# Side-chain swaps in a minibinder against a Halieaceae leucine-rich repeat protein

The target is a leucine-rich repeat domain-containing protein from Halieaceae, and the binder is a helical miniprotein of 85 residues.

Target sequence: MPHQIRTVLSLLFTVLLTAACENYDFKVNDRVVYSPHPLFSDFDVPDQALRTCLEQAIADGVVTAVPRLTTLNCSHAGITDLSGLATFTGLTSLKLSSNNIRNLVELGALSSLVELYLDNNQIVDPVSLYQLPALRVVDLSGNPELQCPSSSGFLRLETVTMPRHCR

Starting binder: SLDAIDRLPPPRDRDERRAKRIMKRLKRFIERQERRGGSMGDRRFHRRLRRYMRQLDKLPLKGKYYKDSTNRALNHADRILFANQ

Predicted complex (target, then binder):
């Protein structure tokens, strides 16, 4: 095999790898001037704190499609309303610790969730979580008004952390 | 959230002054660990990170800018803890 052919193939491979790295945002003086792939933006989340957290996570992970957002940490964000979060069906790990969340209905659609942290919120009714088929880790500690789930509600869980009054 | 601390408006009360001071210390603490090449999963590093988080979480902040900045700093620290468990 000629040395020049291997050298050309190696240079083409290197150029392809560097082009893939350079396909992220192009900046001039800290301003984005071109992105070859648009970030995912086709969602409607009325809670501004949740929307801001999602936008940051999408930007940080260069998320161009729903299945690419698999892990989300929106702890300490001041979130009250989870409407629109069901759009992100690829989520497997979701941390919503230390917010003001009460209504969990939206989470019932996130059937890929494996780990769910809801500690230090205002949750009362955990019933929407009972139907999550992949869920293995849940933290509900620091929810002082939580209606305590029955043992049959969380049959498949490996780790369940409950507030003191439910222990 | 680290660089945004310098763009905060002047603090208006004691709690905002404390919040800004704690956030700056937290920023430097994380940056020192990164510069040293120290493990972000180190148990002693995590314990001190949680201590900073508790100090911030105790402050009864009422103004939007300092409340939002403190929440971003708390989220940043929590992401480090969560990713390195």
């Amino acid at each position: 095999m000629p040395h020049q052919i291997r050298t050309v193939l190696s240079l083409l491979f290197t150029v392809l790898l560097t082009a893939a790295c350079e396909n992220y945002d192009f900046k001039v003086n800290d301003r984005v001037v071109y992105s070859p792939h648009p970030l995912f933006s086709d969602f409607d989340v009325p809670d501004q704190a949740l929307r801001t957290c999602l936008e940051q996570a999408i930007a940080d992970g260069v998320v161009t499609a729903v299945p690419r957002l698999t892990t989300l940490n929106c702890s300490h964000a001041g979130i009250t309303d989870l409407s629109g979060l069901a759009t992100f069906t690829g989520l497997t790990s979701l941390k919503l610790s230390s917010n003001n969340i009460r209504n969990l209905v939206e989470l019932g659609a996130l059937s890929s969730l494996v780990e769910l942290y809801l500690d230090n919120n205002q949750i009362v009714d955990p019933v929407s979580l009972y139907q999550l088929p992949a869920l293995r880790v849940v933290d509900l500690s620091g929810n002082p008004e939580l209606q305590c789930p029955s043992s049959s509600g969380f049959l498949r869980l490996e780790t369940v952390t409950m507030p003191r009054h439910c222990r | 959230s680290l660089d945004a601390i310098d763009r905060l408006p002047p603090p208006r009360d004691r709690d905002e002054r404390r919040a800004k001071r704690i956030m700056k210390r937290l920023k430097r603490f994380i940056e020192r660990q990164e510069r040293r090449g120290g493990s972000m999963g180190d148990r002693r590093f995590h314990r001190r990170l949680r201590r900073y988080m508790r100090q911030l979480d105790k402050l009864p902040l009422k103004g939007k800018y300092y409340k939002d900045s403190t929440n971003r700093a708390l989220n940043h620290a929590d992401r480090i803890l969560f990713a390195n468990q």

The site spans target strand residues T71, L72, N73, S93, K95, E115 and Y117, a helical stretch from T52 to D60, and loops at V32 to Y34 and C74 to G78. All structures and outcomes here are computed predictions, and real binding may differ.

Each mutant is compared with the baseline, the best design so far. The first baseline is the starting binder, which has no reliable position on the target.

## 1. Positions 57, 74 and 75

The first mutant swaps binder residues D to Q at position 57, L to N at position 74 and N to G at position 75. This leaves the predicted hold about as it was. Neither design docks convincingly, so contacts offer no explanation, and the baseline stays.

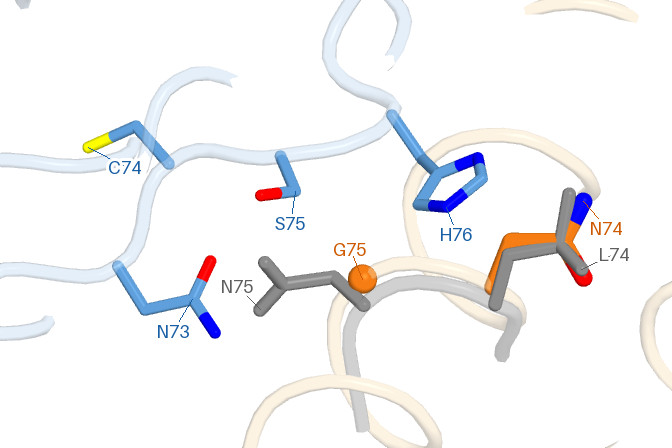
The swaps L to N at position 74 and N to G at position 75 near target N73 to H76, with old side chains gray, new ones orange and target residues blue. Here and below, any dashes link polar atoms that lie close in one sampled model; some don't hold up in repeat predictions, and the text doesn't count them.

## 2. Position 82

Next comes F to R at position 82, whose partners are undefined. This mutant is predicted to bind more weakly and is dropped. An aromatic ring gives way to a charge, but the pose remains too uncertain to interpret.

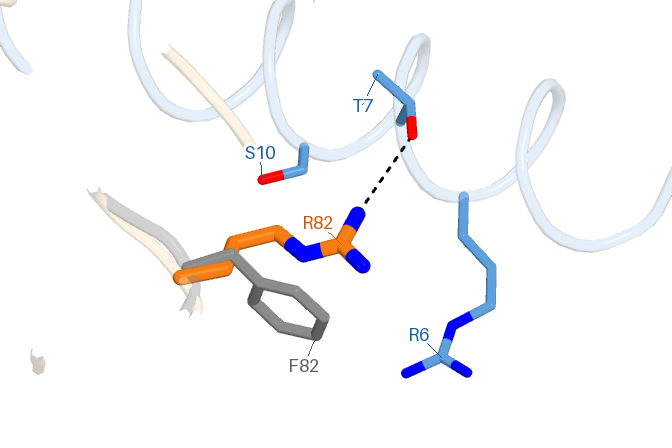
The swap F to R at position 82 near target R6, T7 and S10, with the old binder laid onto the new pose.

## 3. Positions 57 and 82

The swaps are D to S at position 57 and F to L at position 82, both without established contacts. They appear to compromise modelled binding and are discarded. Losing the ring may matter, though no dependable pose confirms it.

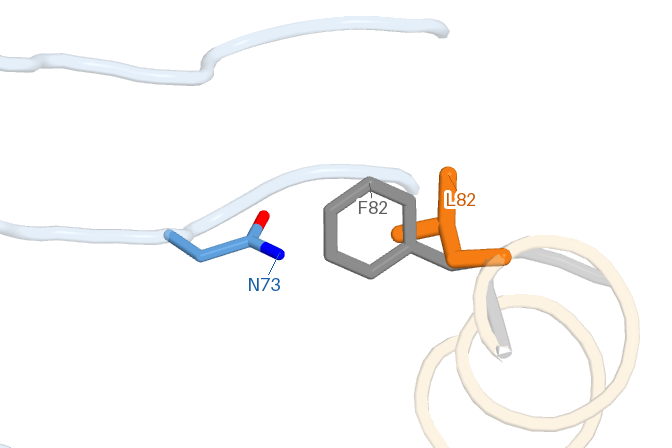
The swap F to L at position 82 near target N73, with the old binder laid onto the new pose.

## 4. Position 85

Swapping Q to R at position 85 alters the binder's last residue, so far unplaced. The computed verdict is greatly improved binding. The binder now docks confidently, with R85 hydrogen-bonding to target S93 and forming a salt bridge with E115. The charge pair probably anchors the chain's end, and this mutant becomes the baseline.

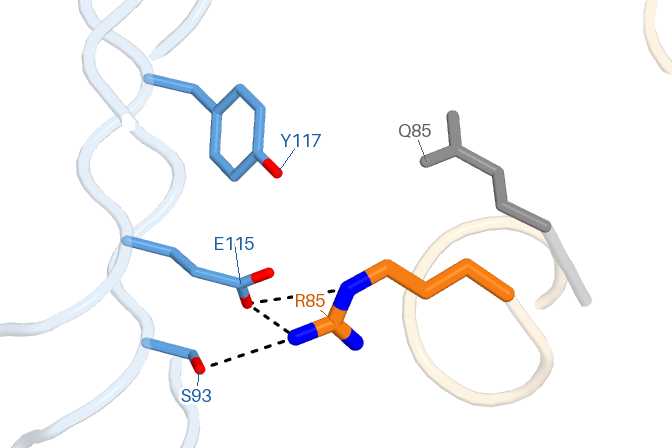
The swap Q to R at position 85 near target S93, E115 and Y117.

## 5. Position 82

Here F to H at position 82 replaces a ring resting against target T71, N73, S93, K95 and Y117. The predicted hold is far looser, and the baseline stands. The pose becomes uncertain, perhaps because histidine is too small and polar to cover this patch.

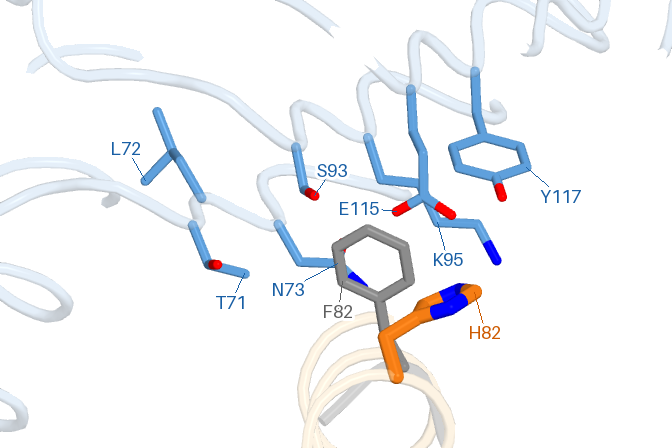
The swap F to H at position 82, overlaid on the baseline pose near target T71, N73, S93, K95 and Y117.

## 6. Positions 71 and 85

This mutant combines N to H at position 71 with R to N at position 85. Binder N71 touches target H76, while R85 engages S93 and E115. Binding is expected to be weaker, so the pair is dropped.

Binder H71 adds packing and a backbone hydrogen bond to target A77, but N85 finds no lasting partner. Elsewhere, packing grows at target H76 and recedes from the strands. The lost salt bridge plausibly outweighs the gains.

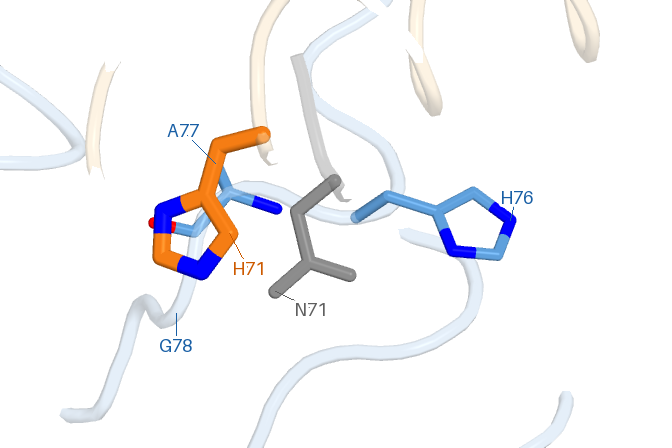
The swap N to H at position 71 near target H76, A77 and G78.

## 7. Positions 72 and 82

The swaps are R to M at position 72, which has no stable partner, and F to R at position 82, which covers the target strands. Modelled binding appears severely compromised, and neither is kept. No reliable pose remains. Arginine beside target K95 could be repelled, although the two effects cannot be separated.

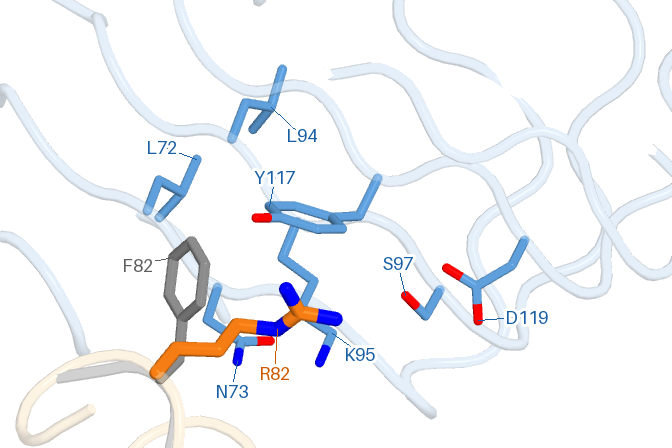
The swap F to R at position 82, overlaid on the baseline pose near target N73, K95 and Y117.

## 8. Positions 74, 79 and 82

This mutant carries L to I at position 74, R to Q at position 79 and F to G at position 82. The old residues touch target H76, N73 and the strand patch, respectively. The predicted verdict is sharply reduced binding, so the baseline stays. Docking becomes uncertain. Glycine, which removes the ring and tends to destabilize helices, is one likely contributor.

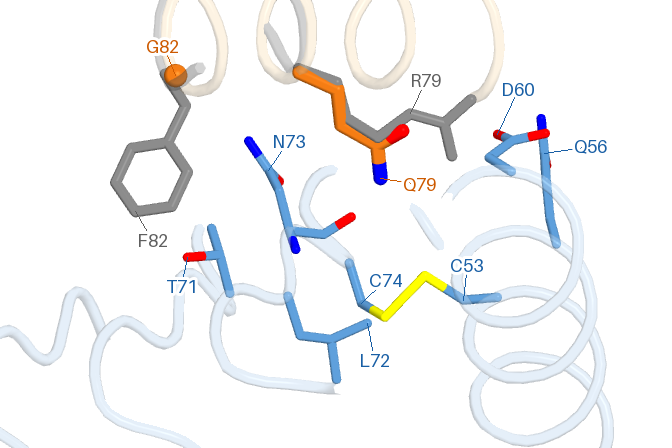
The swaps R to Q at position 79 and F to G at position 82, overlaid on the baseline pose near target Q56, D60, T71 and N73.

## 9. Position 57

Swapping D to M at position 57 replaces a residue that grazes target H76. The computed hold is essentially unchanged. Methionine lies more fully against H76, but the extra contact seems to add little, and it is not retained.

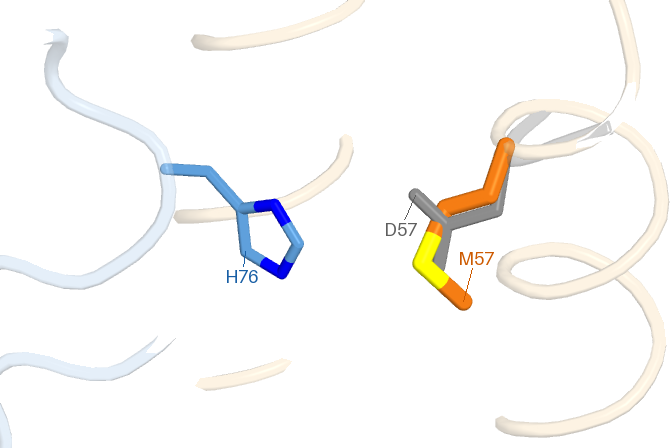
The swap D to M at position 57 near target H76.

## 10. Positions 71 and 85

Next are N to T at position 71, beside target H76, and R to Y at position 85, the partner of target S93 and E115. This mutant is predicted to bind far more weakly and is set aside. It has no settled pose. Tyrosine cannot supply the salt bridge, and branched threonine may also suit the helix poorly.

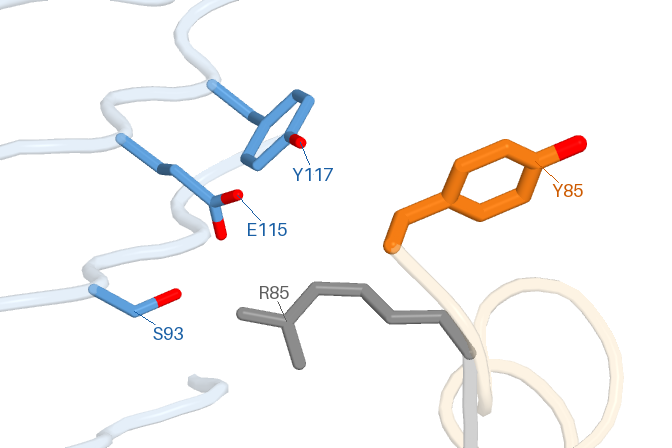
The swap R to Y at position 85 near target S93, E115 and Y117.

## 11. Position 75

The swap is N to Y at position 75. The asparagine nestles against target S75, hydrogen-bonding to its side chain and to the backbones of N73 and S75. The change appears to damage predicted binding badly and is rejected. The binder can no longer be placed reliably, probably because a bulky ring cannot reproduce the amide's close fit.

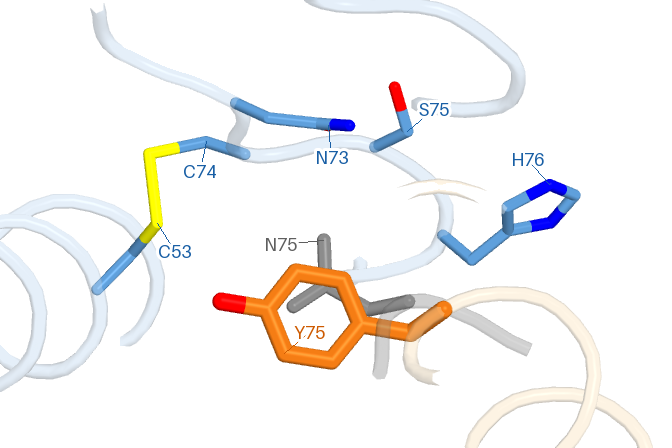
The swap N to Y at position 75 near target C53, N73, C74 and S75.

## 12. Positions 71 and 72

This mutant pairs N to H at position 71, next to target H76, with R to L at position 72, which lacks a steady partner. The modelled verdict is improved binding, and both swaps enter the baseline.

Binder H71 packs against target H76 and A77 and hydrogen-bonds to the A77 backbone, while L72 brushes T52. Binder M53 and D78 also meet H76, though the hydrogen bond to the target S75 side chain and some packing on K95 and T71 disappear. A better grip on the loop, this time with binder R85 intact, may explain the gain.

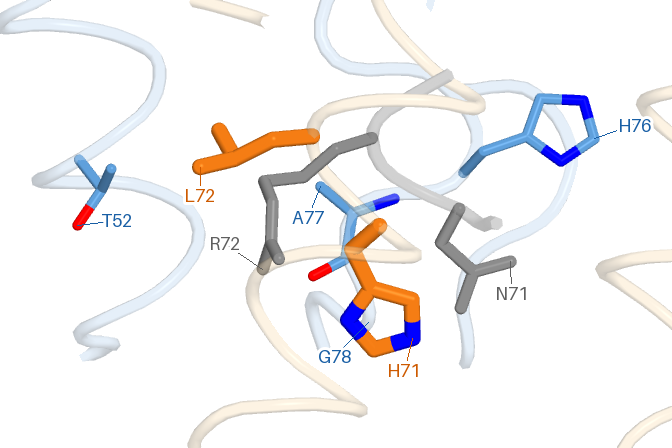
The swaps N to H at position 71 and R to L at position 72 near target T52, H76 and A77.

## 13. Positions 4, 57 and 82

The swaps are A to F at position 4, D to L at position 57 and F to W at position 82. Binder A4 has no regular contact, D57 skims target H76, and F82 now rests on K95 and Y117. The predicted hold is tighter, and all three carry forward.

Binder F4 reaches target V33, L57 still only skims H76, and W82 covers T71, N73, S93, K95 and Y117. Either new aromatic side chain could help by burying more surface.

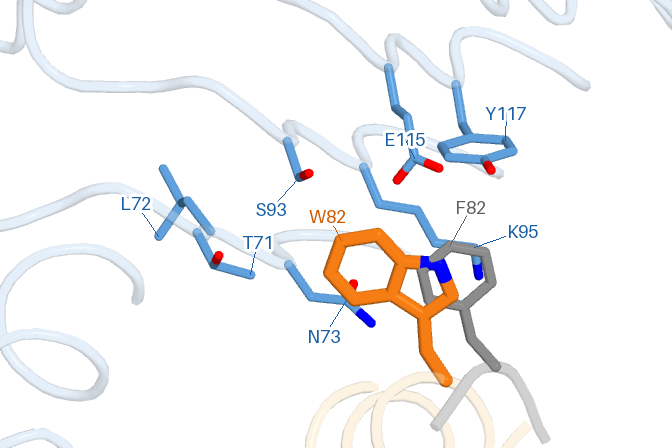
The swap F to W at position 82 near target T71, N73, S93, K95 and Y117.

## 14. Positions 1, 7 and 82

This mutant has S to Y at position 1, R to Y at position 7 and W to Y at position 82. Binder S1 grazes target Y34 and Q56, R7 has no consistent partner, and W82 spans the strands. Binding is expected to be much weaker, so the baseline remains. The pose is unresolved. Tyrosine's smaller ring and hydroxyl may fit the strands poorly, but the other swaps could contribute.

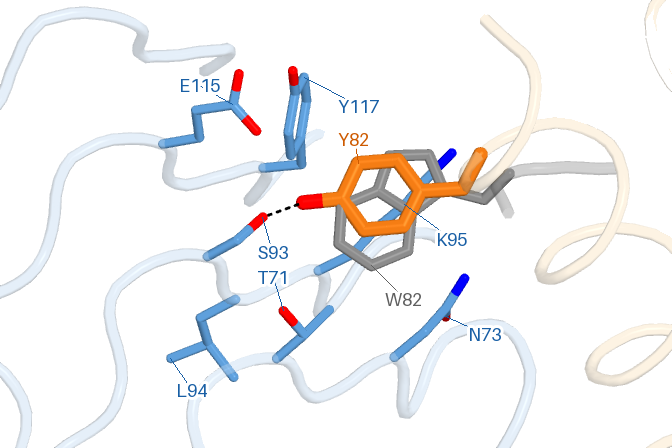
The swap W to Y at position 82 near target T71, N73, S93, K95 and Y117.

## 15. Positions 7, 68 and 72

Here the swaps are R to Q at position 7, D to Y at position 68 and L to I at position 72. Binder R7 is unengaged, D68 brushes target V33, and L72 now lies against V33 and Y34. Computed binding appears to suffer, and none is kept.

Binder Q7 stays unengaged, Y68 meets target T52, and I72 only grazes Q56. Losing the hydrophobic contact with V33 and Y34 is a plausible cost.

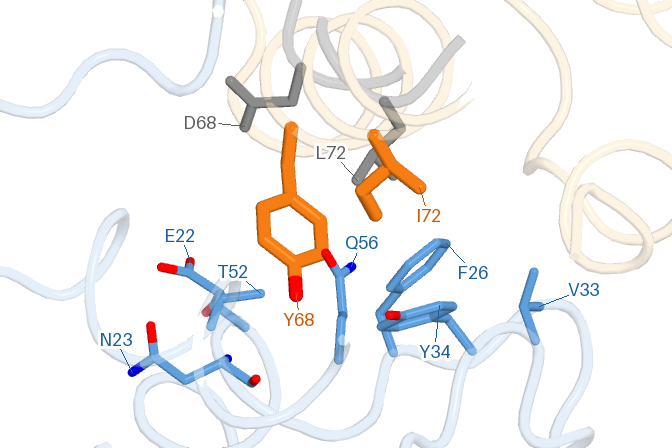
The swaps D to Y at position 68 and L to I at position 72 near target V33, Y34, T52 and Q56.

## 16. Positions 1, 7 and 71

This mutant combines S to Q at position 1, R to V at position 7 and H to Y at position 71. Binder S1 and R7 make little or no contact, while H71 lines target H76 to G78 and hydrogen-bonds to the A77 backbone. The predicted verdict is greatly reduced binding, and the baseline stands.

Neither Q1 nor V7 engages the target. Binder Y71 still touches target H76 and A77 but loses G78 and the hydrogen bond, suggesting that a ring alone is insufficient.

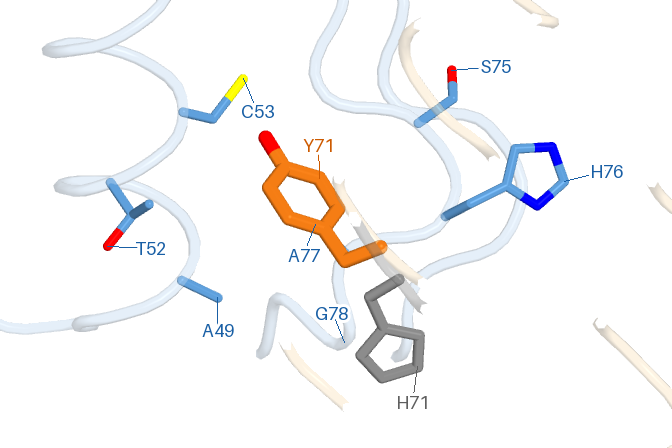
The swap H to Y at position 71 near target H76, A77 and G78.

## What the target favors

The best design is mutant 13, predicted to bind far better than the start. It differs from that binder by carrying F4, L57, H71, L72, W82 and R85.

Final binder: SLDFIDRLPPPRDRDERRAKRIMKRLKRFIERQERRGGSMGDRRFHRRLRRYMRQLLKLPLKGKYYKDSTHLALNHADRILWANR

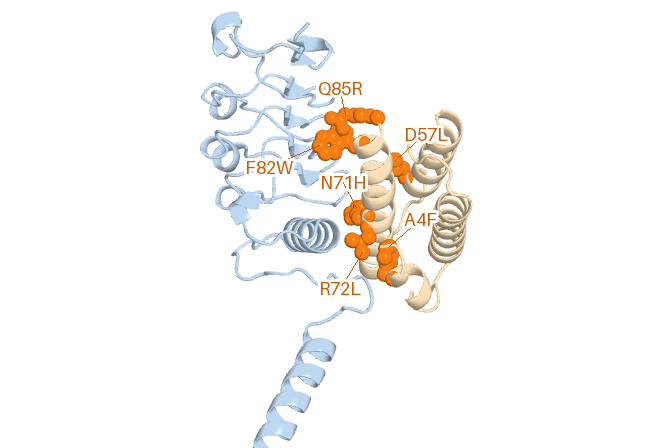
The final complex, with the target pale blue, the binder pale orange and side chains that differ from the start as orange spheres.

The predictions favor an interface carried by the binder's fourth helix and tail. They call for arginine at position 85 opposite target E115, the only gain traced to a single swap. Position 82 suits a large hydrophobic aromatic, tryptophan or phenylalanine, across the strands. Asparagine at 75 and histidine at 71 supply compact hydrogen-bonding groups for the target backbone.

Around these, binder F4, Y65 and L72 cover the target's V32 to Y34 loop, and M53 and L74 pack against target H76. Binder D78 and R79 form salt bridges with target K95 and D60, respectively. None of these supporting residues is tested alone, and position 57 seems tolerant.

The predictions argue against removing the charge at 85, adding a bulky ring at 75, or placing small, polar or charged residues at 82. Tyrosine at 71 or 82 and isoleucine at 72 also look unfavorable, though each appears only alongside other swaps.